The target is TsaE from the Parcubacteria group, a protein involved in making the tRNA modification threonylcarbamoyladenosine. The binding site spans a threonine-rich strand, the helix beside it, and parts of the N- and C-terminal regions. The binder is a three-helix minibinder of 86 residues.

Target sequence: MNLGDNNTFEVLPRNLAARRRYVSWPLFHFSNREANATMCSSMETITLTTTSASATQKAAHILAEELGVRSLPAKGALVLALEGDLGGGKTTFTQGFAKGLGIKDKIASPTFVLMKIYKISGLNTHFERFVHIDAYRLDHPHELVHLGWRDLARDPHNIILVEWASKVKKLIPKEAVHIQFAFVDKKTRTITVKA

Starting binder: MKTPKERYERRMGIILFNRHVHFIKLIFEDDPEVQEFLDEEEKKFEEFVRSGDSSITVKEYTEEFEKRNKEFMIRNKKEKERRGRR

Folding the sequences together gives this model.
Amino acid sequence: MNLGDNNTFEVLPRNLAARRRYVSWPLFHFSNREANATMCSSMETITLTTTSASATQKAAHILAEELGVRSLPAKGALVLALEGDLGGGKTTFTQGFAKGLGIKDKIASPTFVLMKIYKISGLNTHFERFVHIDAYRLDHPHELVHLGWRDLARDPHNIILVEWASKVKKLIPKEAVHIQFAFVDKKTRTITVKA
Amino acid sequence: MKTPKERYERRMGIILFNRHVHFIKLIFEDDPEVQEFLDEEEKKFEEFVRSGDSSITVKEYTEEFEKRNKEFMIRNKKEKERRGRR
């Protein structure tokens, strides 16, 4: 075995500005959506620990910039399926995510109206709309279909974020980005991103 | 001794570990204790990779890192709250 080949690991940057460029590399490989023949690659998973709402929002902001700028156009919408218990940070994450898309509107979960749509502007991206859905109060997934889910989900210009996505599991595309929130203690959460 | 698949998985694991750490560094860019902890964890990881240690996979190493990181974050927050009360 030749140990002298070019299989070297990356050297970490020493200054903050270089660290930011380095971190801006894609965190997840979206080829699972492009590789329609097999699902042979392992899902990539990142688990984060946050100790404040501000840290949760910062993580979401960075992810939104990566997904909004670096995602290649696909056949349908980019869907984020948020899961986890009440108080796990889903709405806090959504607020930071929307800010990362350049949305200036105040974001609150649309629990009673089910859905709100926001315009994405100010980014160099093919995405045009952010669709925020809260499935918490749904009795049947057909309610979401009645609101136009199928048209929204097949439009590649949409980013769709579904809170309580387990309630509408059958509607969530297989290539969706799954984000699991877990309560650890009063101020601490874990956020697991699976793409 | 290693198969092509094992070499590929090791390389991808190394890339993912480095990206994971850099993501955390960006989230906590204004917290020097977090930066110092992660700098030390990066040094440990580099030693693990350079040693050729195969007793655990890079994925297993990353899982242990995630446990240490979680414990550190909780401890670091408690220490900052203690200082803030003074």

At the start, binder helix 1 sets Phe23, Leu26 and Ile27 against a hydrophobic patch that includes target Leu48, Ala59 and Ile62, while helix 3 lies along target Thr47, Thr49 and Thr51. All structures and binding outcomes here are computed predictions, not laboratory measurements. Each mutant is made from the running best and compared with it.

## Mutant 1: E66H

E66H is predicted to be binding-neutral. In helix 3, histidine rests on target Thr47 as glutamate does, suggesting that this contact needs no negative charge. The pose shifts and binder Arg19 reaches target His29, but the starting design remains the running best.

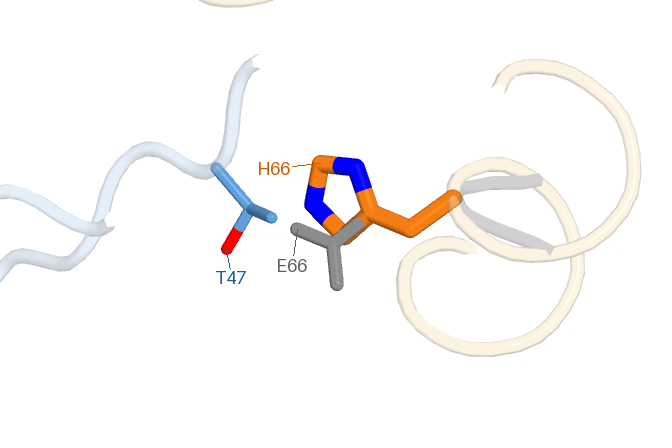
E66H beside target Thr47, with the old binder laid onto the new pose, the old side chain gray, the new one orange and the target blue. Dashes in these pictures mark polar contacts in a single prediction; the text follows the consensus of the predictions, so the two can differ.

## Mutant 2: I74N

I74N, applied to this binder, yields a far looser predicted binder. Ile74 in helix 3 only grazes target Val184 and Thr188, yet with a polar asparagine there the binder cannot be placed reliably. Such light contacts do not explain the loss; the isoleucine may support the binder's own fold. It stays.

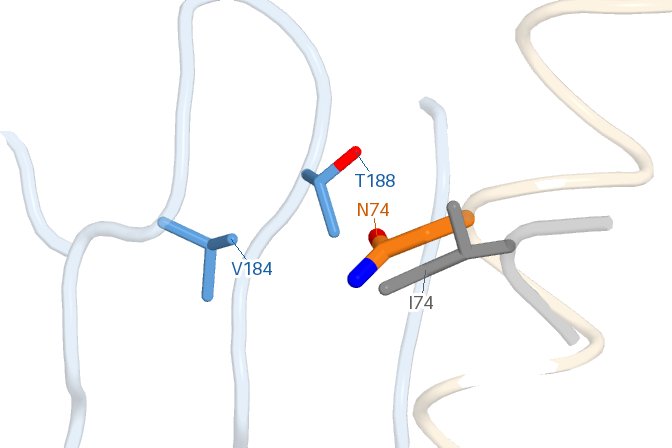
I74N, shown with target Val184 and Thr188.

## Mutant 3: L16H/N18Y/K70R

When L16H/N18Y/K70R is introduced, predicted binding improves, and this mutant becomes the running best. In helix 1, Leu16 rests on target Glu44, whereas His16 lies against Thr45 and Ile46 and hydrogen-bonds to the Thr45 backbone. Tyr18 gives up asparagine's contact with target Leu12. In helix 3, position 70 moves from target Val184 and Thr190 to Thr49. Exposed strand backbone plausibly suits a polar partner such as histidine, but no change is isolated here.

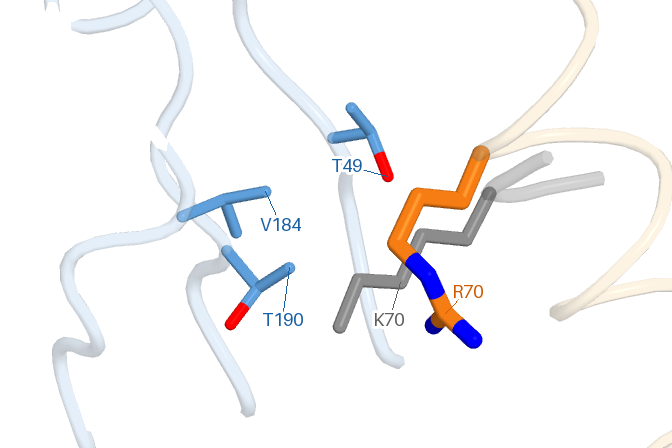
K70R, shown with target Thr49, Val184 and Thr190.

## Mutant 4: L26F/E46V/K77H

L26F/E46V/K77H is a predicted loss for binding and is not kept. Phe26 still meets target Ile62, His77 still meets target Thr51, and position 46 in helix 2 has no stable partner either way. The pose shifts, however, separating binder Arg19 from target His29 and binder Ile27 from target Lys58. The larger ring could be responsible, though three changes share the result.

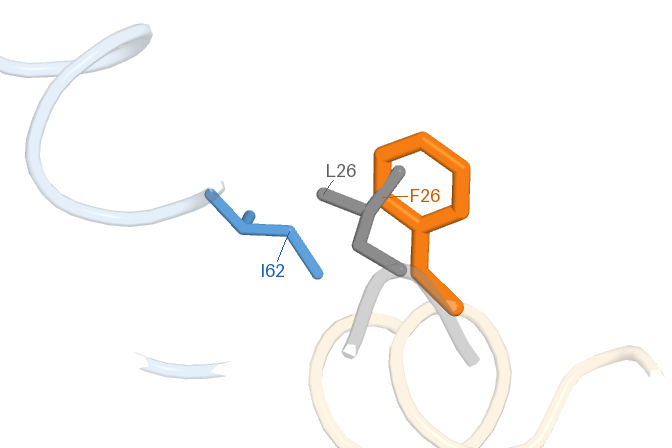
L26F beside target Ile62.

## Mutant 5: N69E

N69E yields what is predicted to be a looser binder and is dropped. Asn69 in helix 3 only brushes target Thr49, while glutamate hydrogen-bonds to both its backbone and its side chain. These added contacts do not explain the decline. One possibility is that stripping water from the carboxylate costs more than the bonds repay.

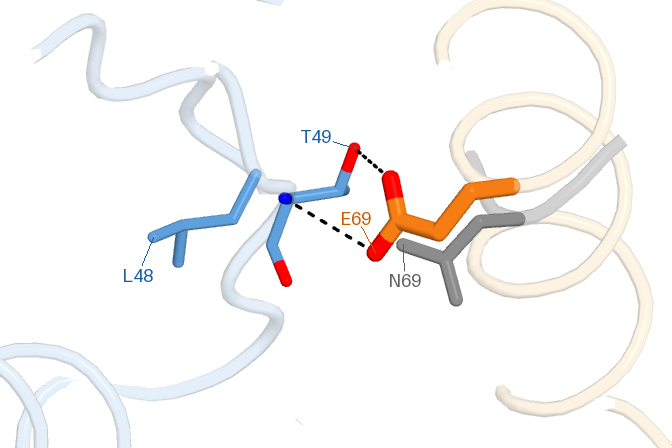
N69E, shown with target Leu48 and Thr49.

## Mutant 6: L26I/E29A/N69L

When L26I/E29A/N69L enters the running best, predicted binding declines sharply, and the changes are discarded. Beforehand, Leu26 contacts target Ile62, loop residue Glu29 forms a salt bridge with target Lys58, and Asn69 skims target Thr49. The mutant has no dependable pose. Alanine cannot make that salt bridge, but its effect is inseparable from the other two changes.

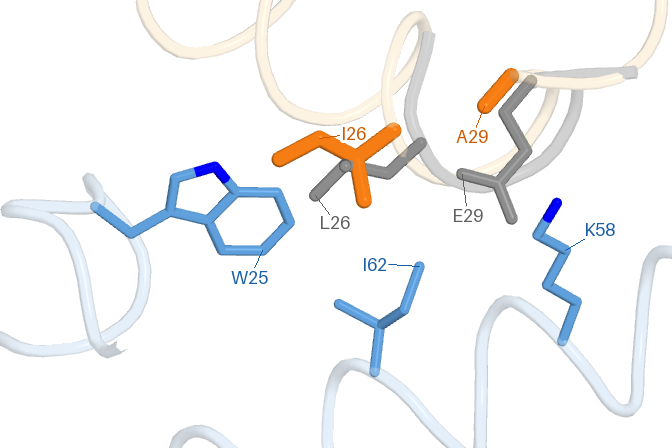
L26I and E29A, shown with target Trp25, Lys58 and Ile62.

## Mutant 7: L26Y

L26Y is a large loss for predicted binding, so leucine stays. Tyrosine keeps the contact with target Ile62 and adds Val23 and Lys58. As the pose shifts, though, binder Arg19 loses its hydrogen bond to the target Pro26 backbone and its salt bridge with Glu44, and binder Phe23 leaves target Leu27. This single change suggests that a bulky ring here displaces helix 1 from more useful contacts.

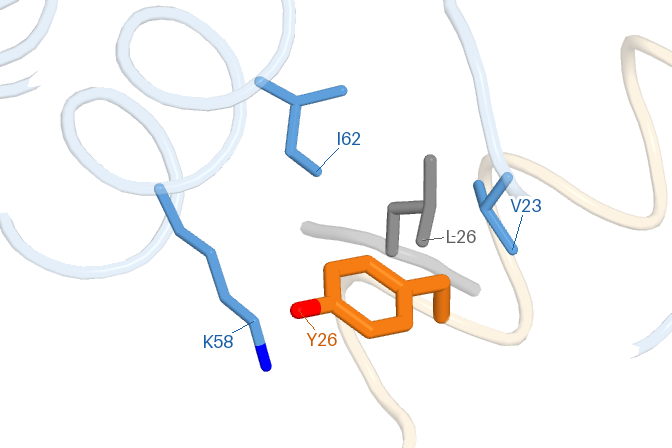
L26Y among target Val23, Lys58 and Ile62.

## Mutant 8: L26A/E81L/R86Q

L26A/E81L/R86Q yields a binder predicted to be equivalent to the running best, and is not adopted. Ala26 retains little of leucine's contact with target Ile62, Leu81 in helix 3 forfeits the salt bridge with target Lys187, and terminal position 86 has no lasting contact before or after. Unless the changes offset one another, neither lost interaction seems essential.

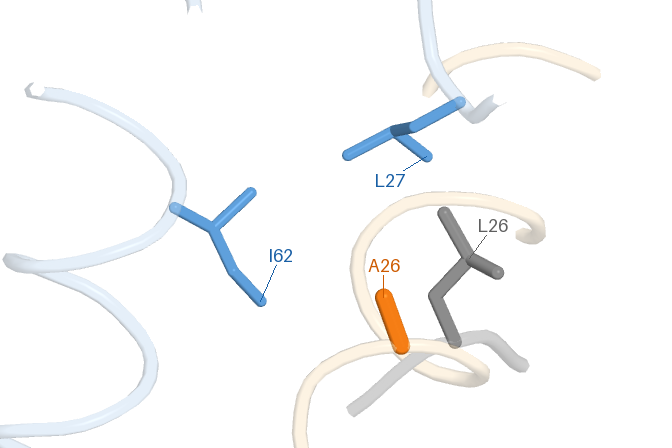
L26A, shown with target Leu27 and Ile62.

## Mutant 9: H20K

When H20K is introduced, predicted binding declines steeply, and the change is rejected. His20 in helix 1 lies on target Ile46 and Thr47 and hydrogen-bonds to the Thr47 backbone. Lysine keeps Ile46 but bonds to the Thr45 backbone instead, while binder Arg19 loses target His29 and binder Ile27 loses target Lys58. A flexible, charged chain probably suits this partly hydrophobic spot less than a ring does.

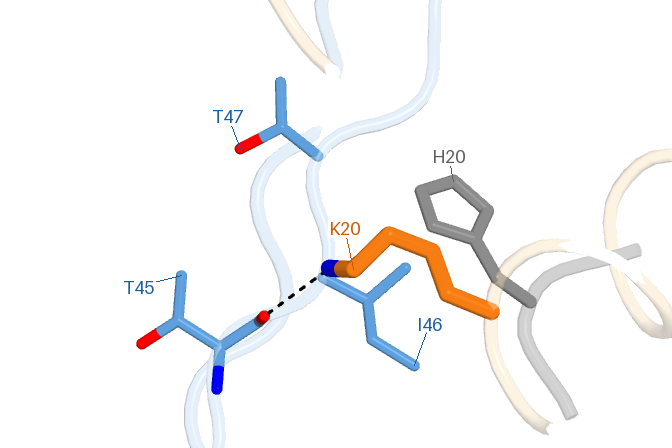
H20K along target Thr45, Ile46 and Thr47.

## Mutant 10: I14V/I24Y/R86V

I14V/I24Y/R86V is a loss for computed binding and is set aside. Position 14 still grazes target Leu12, and position 86 remains unengaged. In helix 1, Ile24 hardly reaches target Leu48, whereas tyrosine presses on it and hydrogen-bonds to the backbone of Thr47 and Thr49. Losses elsewhere may outweigh this: binder Arg19 leaves target His29, and binder His20 no longer rests against Thr47.

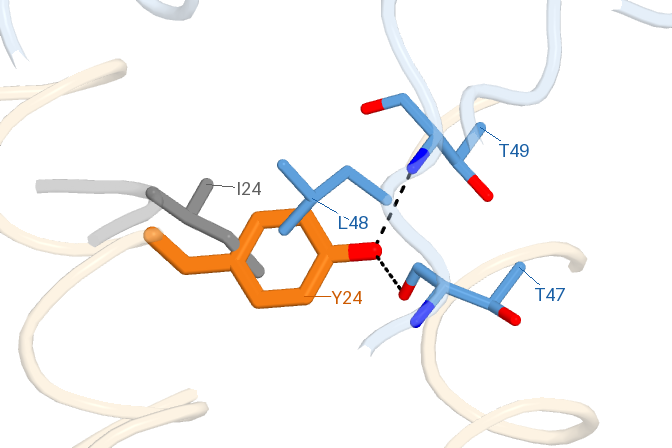
I24Y along target Thr47, Leu48 and Thr49.

## Mutant 11: Y18N/H20L/F23L

Y18N/H20L/F23L, all in helix 1, yields a looser predicted binder and is not kept. Asn18 brushes target Leu12, where tyrosine has no stable partner. Leu20 keeps target Ile46 but loses Thr47, and Leu23 keeps target Leu48 and Ile62 while trading Leu27 and Ile46 for Trp25. Binder His16 and Arg19 also lose polar contacts. The leucines may fill this surface less well than the rings, though neither is tested alone.

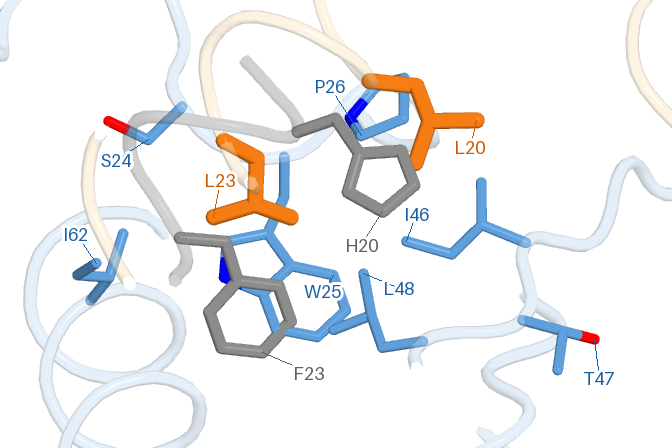
F23L and H20L, shown with target Trp25, Ile46, Thr47, Leu48 and Ile62.

## Mutant 12: F28L

When F28L is introduced, predicted binding declines greatly, so phenylalanine stays. Phe28, at the end of helix 1, sits on target Ala55; with leucine, no reliable pose emerges. Hydrophobicity alone appears insufficient, and the ring may be needed to cover the small alanine or to brace the binder itself.

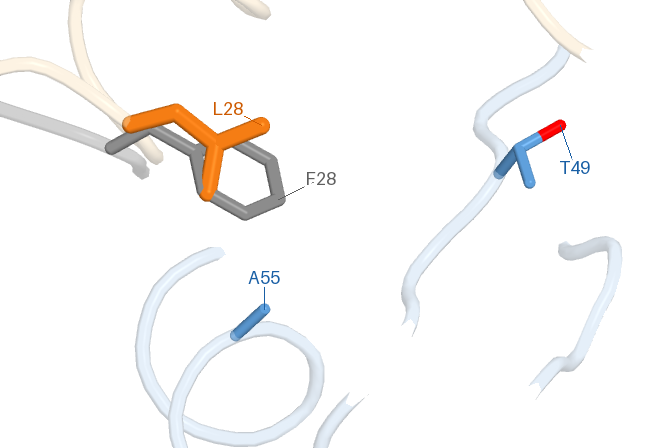
F28L, shown with target Thr49 and Ala55.

## Mutant 13: R11E

R11E is a large predicted gain for binding and gives the new running best. Arg11 in helix 1 skims target Gly4 and Asp5, and glutamate merely skims Val11, so direct contacts do not explain the gain. The pose shifts, bringing binder Ile15 and Tyr18 onto target Tyr22, although binder Arg19 loses its hydrogen bond to target His29. The charge reversal may act indirectly, letting helix 1 settle against that aromatic ring.

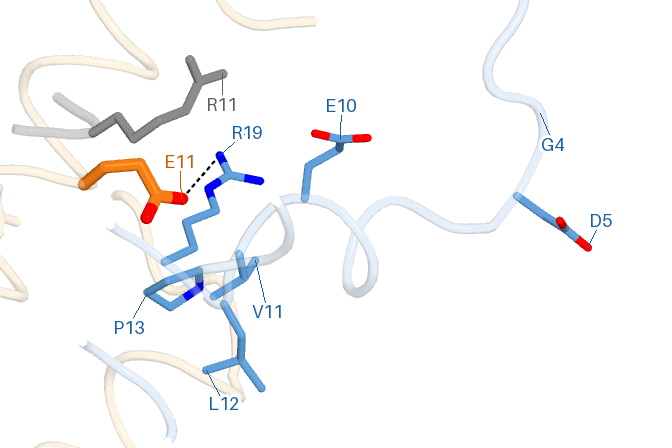
R11E, shown with target Gly4, Asp5, Val11 and Arg19.

## Mutant 14: L26K/N69W/R70N

L26K/N69W/R70N yields a binder predicted to be far looser, and is discarded. Lys26 keeps target Ile62 and adds a salt bridge with target Glu66. Trp69, like asparagine, only grazes the target strand, and Asn70 turns a faint contact with target Thr49 into a hydrogen bond. In the shifted pose binder Tyr18 leaves target Tyr22, which may contribute, but the contacts do not account for so large a loss.

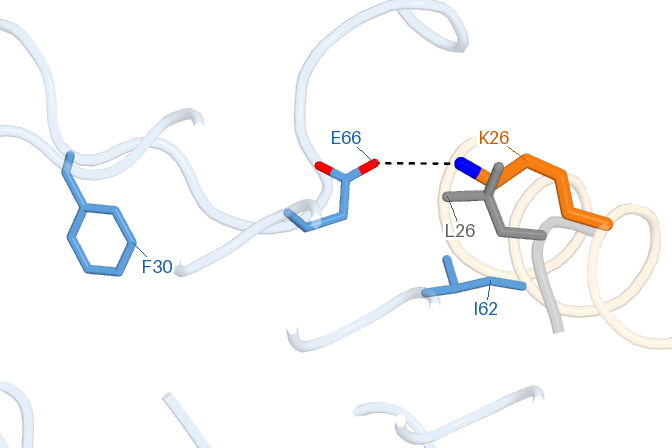
L26K, shown with target Phe30, Ile62 and Glu66.

## Mutant 15: H20F/E46D/K77Y

When H20F/E46D/K77Y is introduced, predicted binding improves, and all three changes are carried forward. Phe20 keeps target Ile46 without histidine's hydrogen bond to Thr47. Asp46 forms a salt bridge with target Arg19, where glutamate has no stable partner. Tyr77 keeps lysine's contact with target Thr51, extends to Lys187 and hydrogen-bonds to Asp185. Binder Arg19 also gains bonds to the backbone of target Val23 and Trp25, while binder His16 loses its bond to target Thr45. Any of the three changes could contribute.

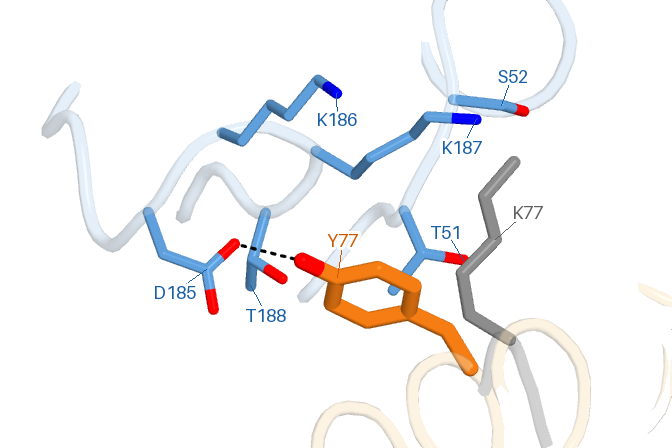
K77Y among target Thr51, Asp185, Lys187 and their neighbours.

## Mutant 16: I15F/R19Y/E66I

I15F/R19Y/E66I is a large predicted loss for binding and is not kept. In the running best, Ile15 lies on target Tyr22 and Trp25, and binder Glu66 hydrogen-bonds to the target Thr47 backbone. Binder Arg19 bonds to the backbone of target Val23 and Trp25 and pairs with target Glu66. The mutant cannot be placed with confidence. Tyrosine cannot reproduce arginine's network, which is a plausible cause, though not an isolated one.

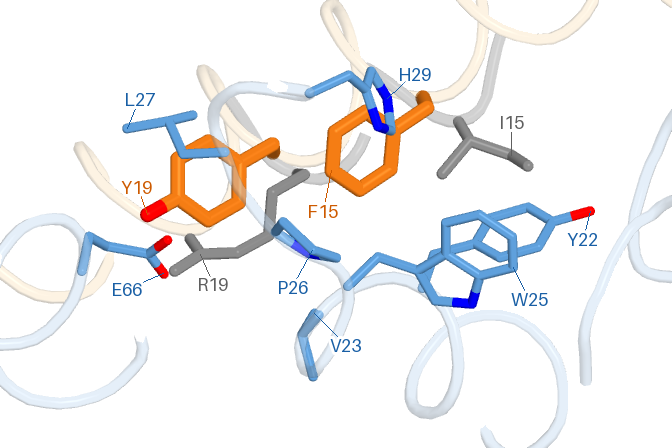
R19Y and I15F laid onto the earlier design's pose, with target Tyr22, Val23, Trp25 and Glu66.

## What the target wants

The best design overall is mutant 15, which carries R11E/L16H/N18Y/H20F/E46D/K70R/K77Y. It is predicted to bind far better than the start, with a confidently modelled interface.

Final binder: MKTPKERYEREMGIIHFYRFVHFIKLIFEDDPEVQEFLDEEEKKFDEFVRSGDSSITVKEYTEEFEKRNREFMIRNYKEKERRGRR

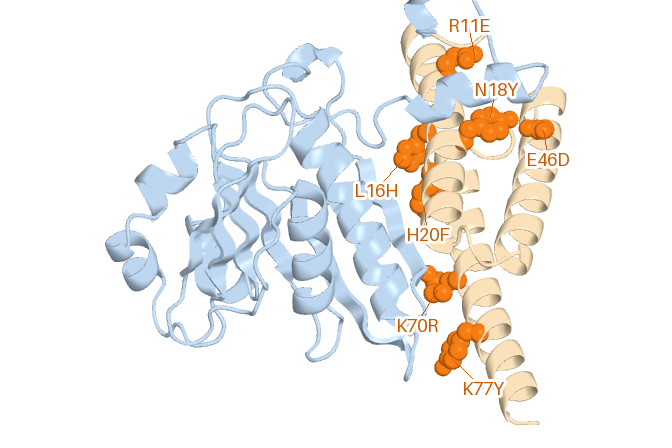
The whole final complex, with the target pale blue, the binder pale orange and the side chains that differ from the start as orange spheres.

The predictions favor a hydrophobic face on binder helix 1: a ring at 20 against target Ile46, Phe23 and Ile27 over target Leu48 and Ala59, and phenylalanine at 28 on target Ala55. Position 26 suits leucine and appears to tolerate alanine. Earlier in the helix, they favor glutamate over arginine at 11, with Ile15 and Tyr18 on target Tyr22 and binder Arg19 bonded to the target backbone.

Around this core, the favored design pairs binder Glu29 and Asp46 with target Lys58 and Arg19, respectively. On helix 3, it keeps hydrophobic Ile74 and directs Tyr77 toward target Asp185.

The predictions disfavor tyrosine at binder position 26, lysine at 20, leucine at 28, glutamate at 69 and asparagine at 74. They also caution against adding hydrogen bonds or salt bridges for their own sake, since several mutants gain them and are still predicted to bind less well.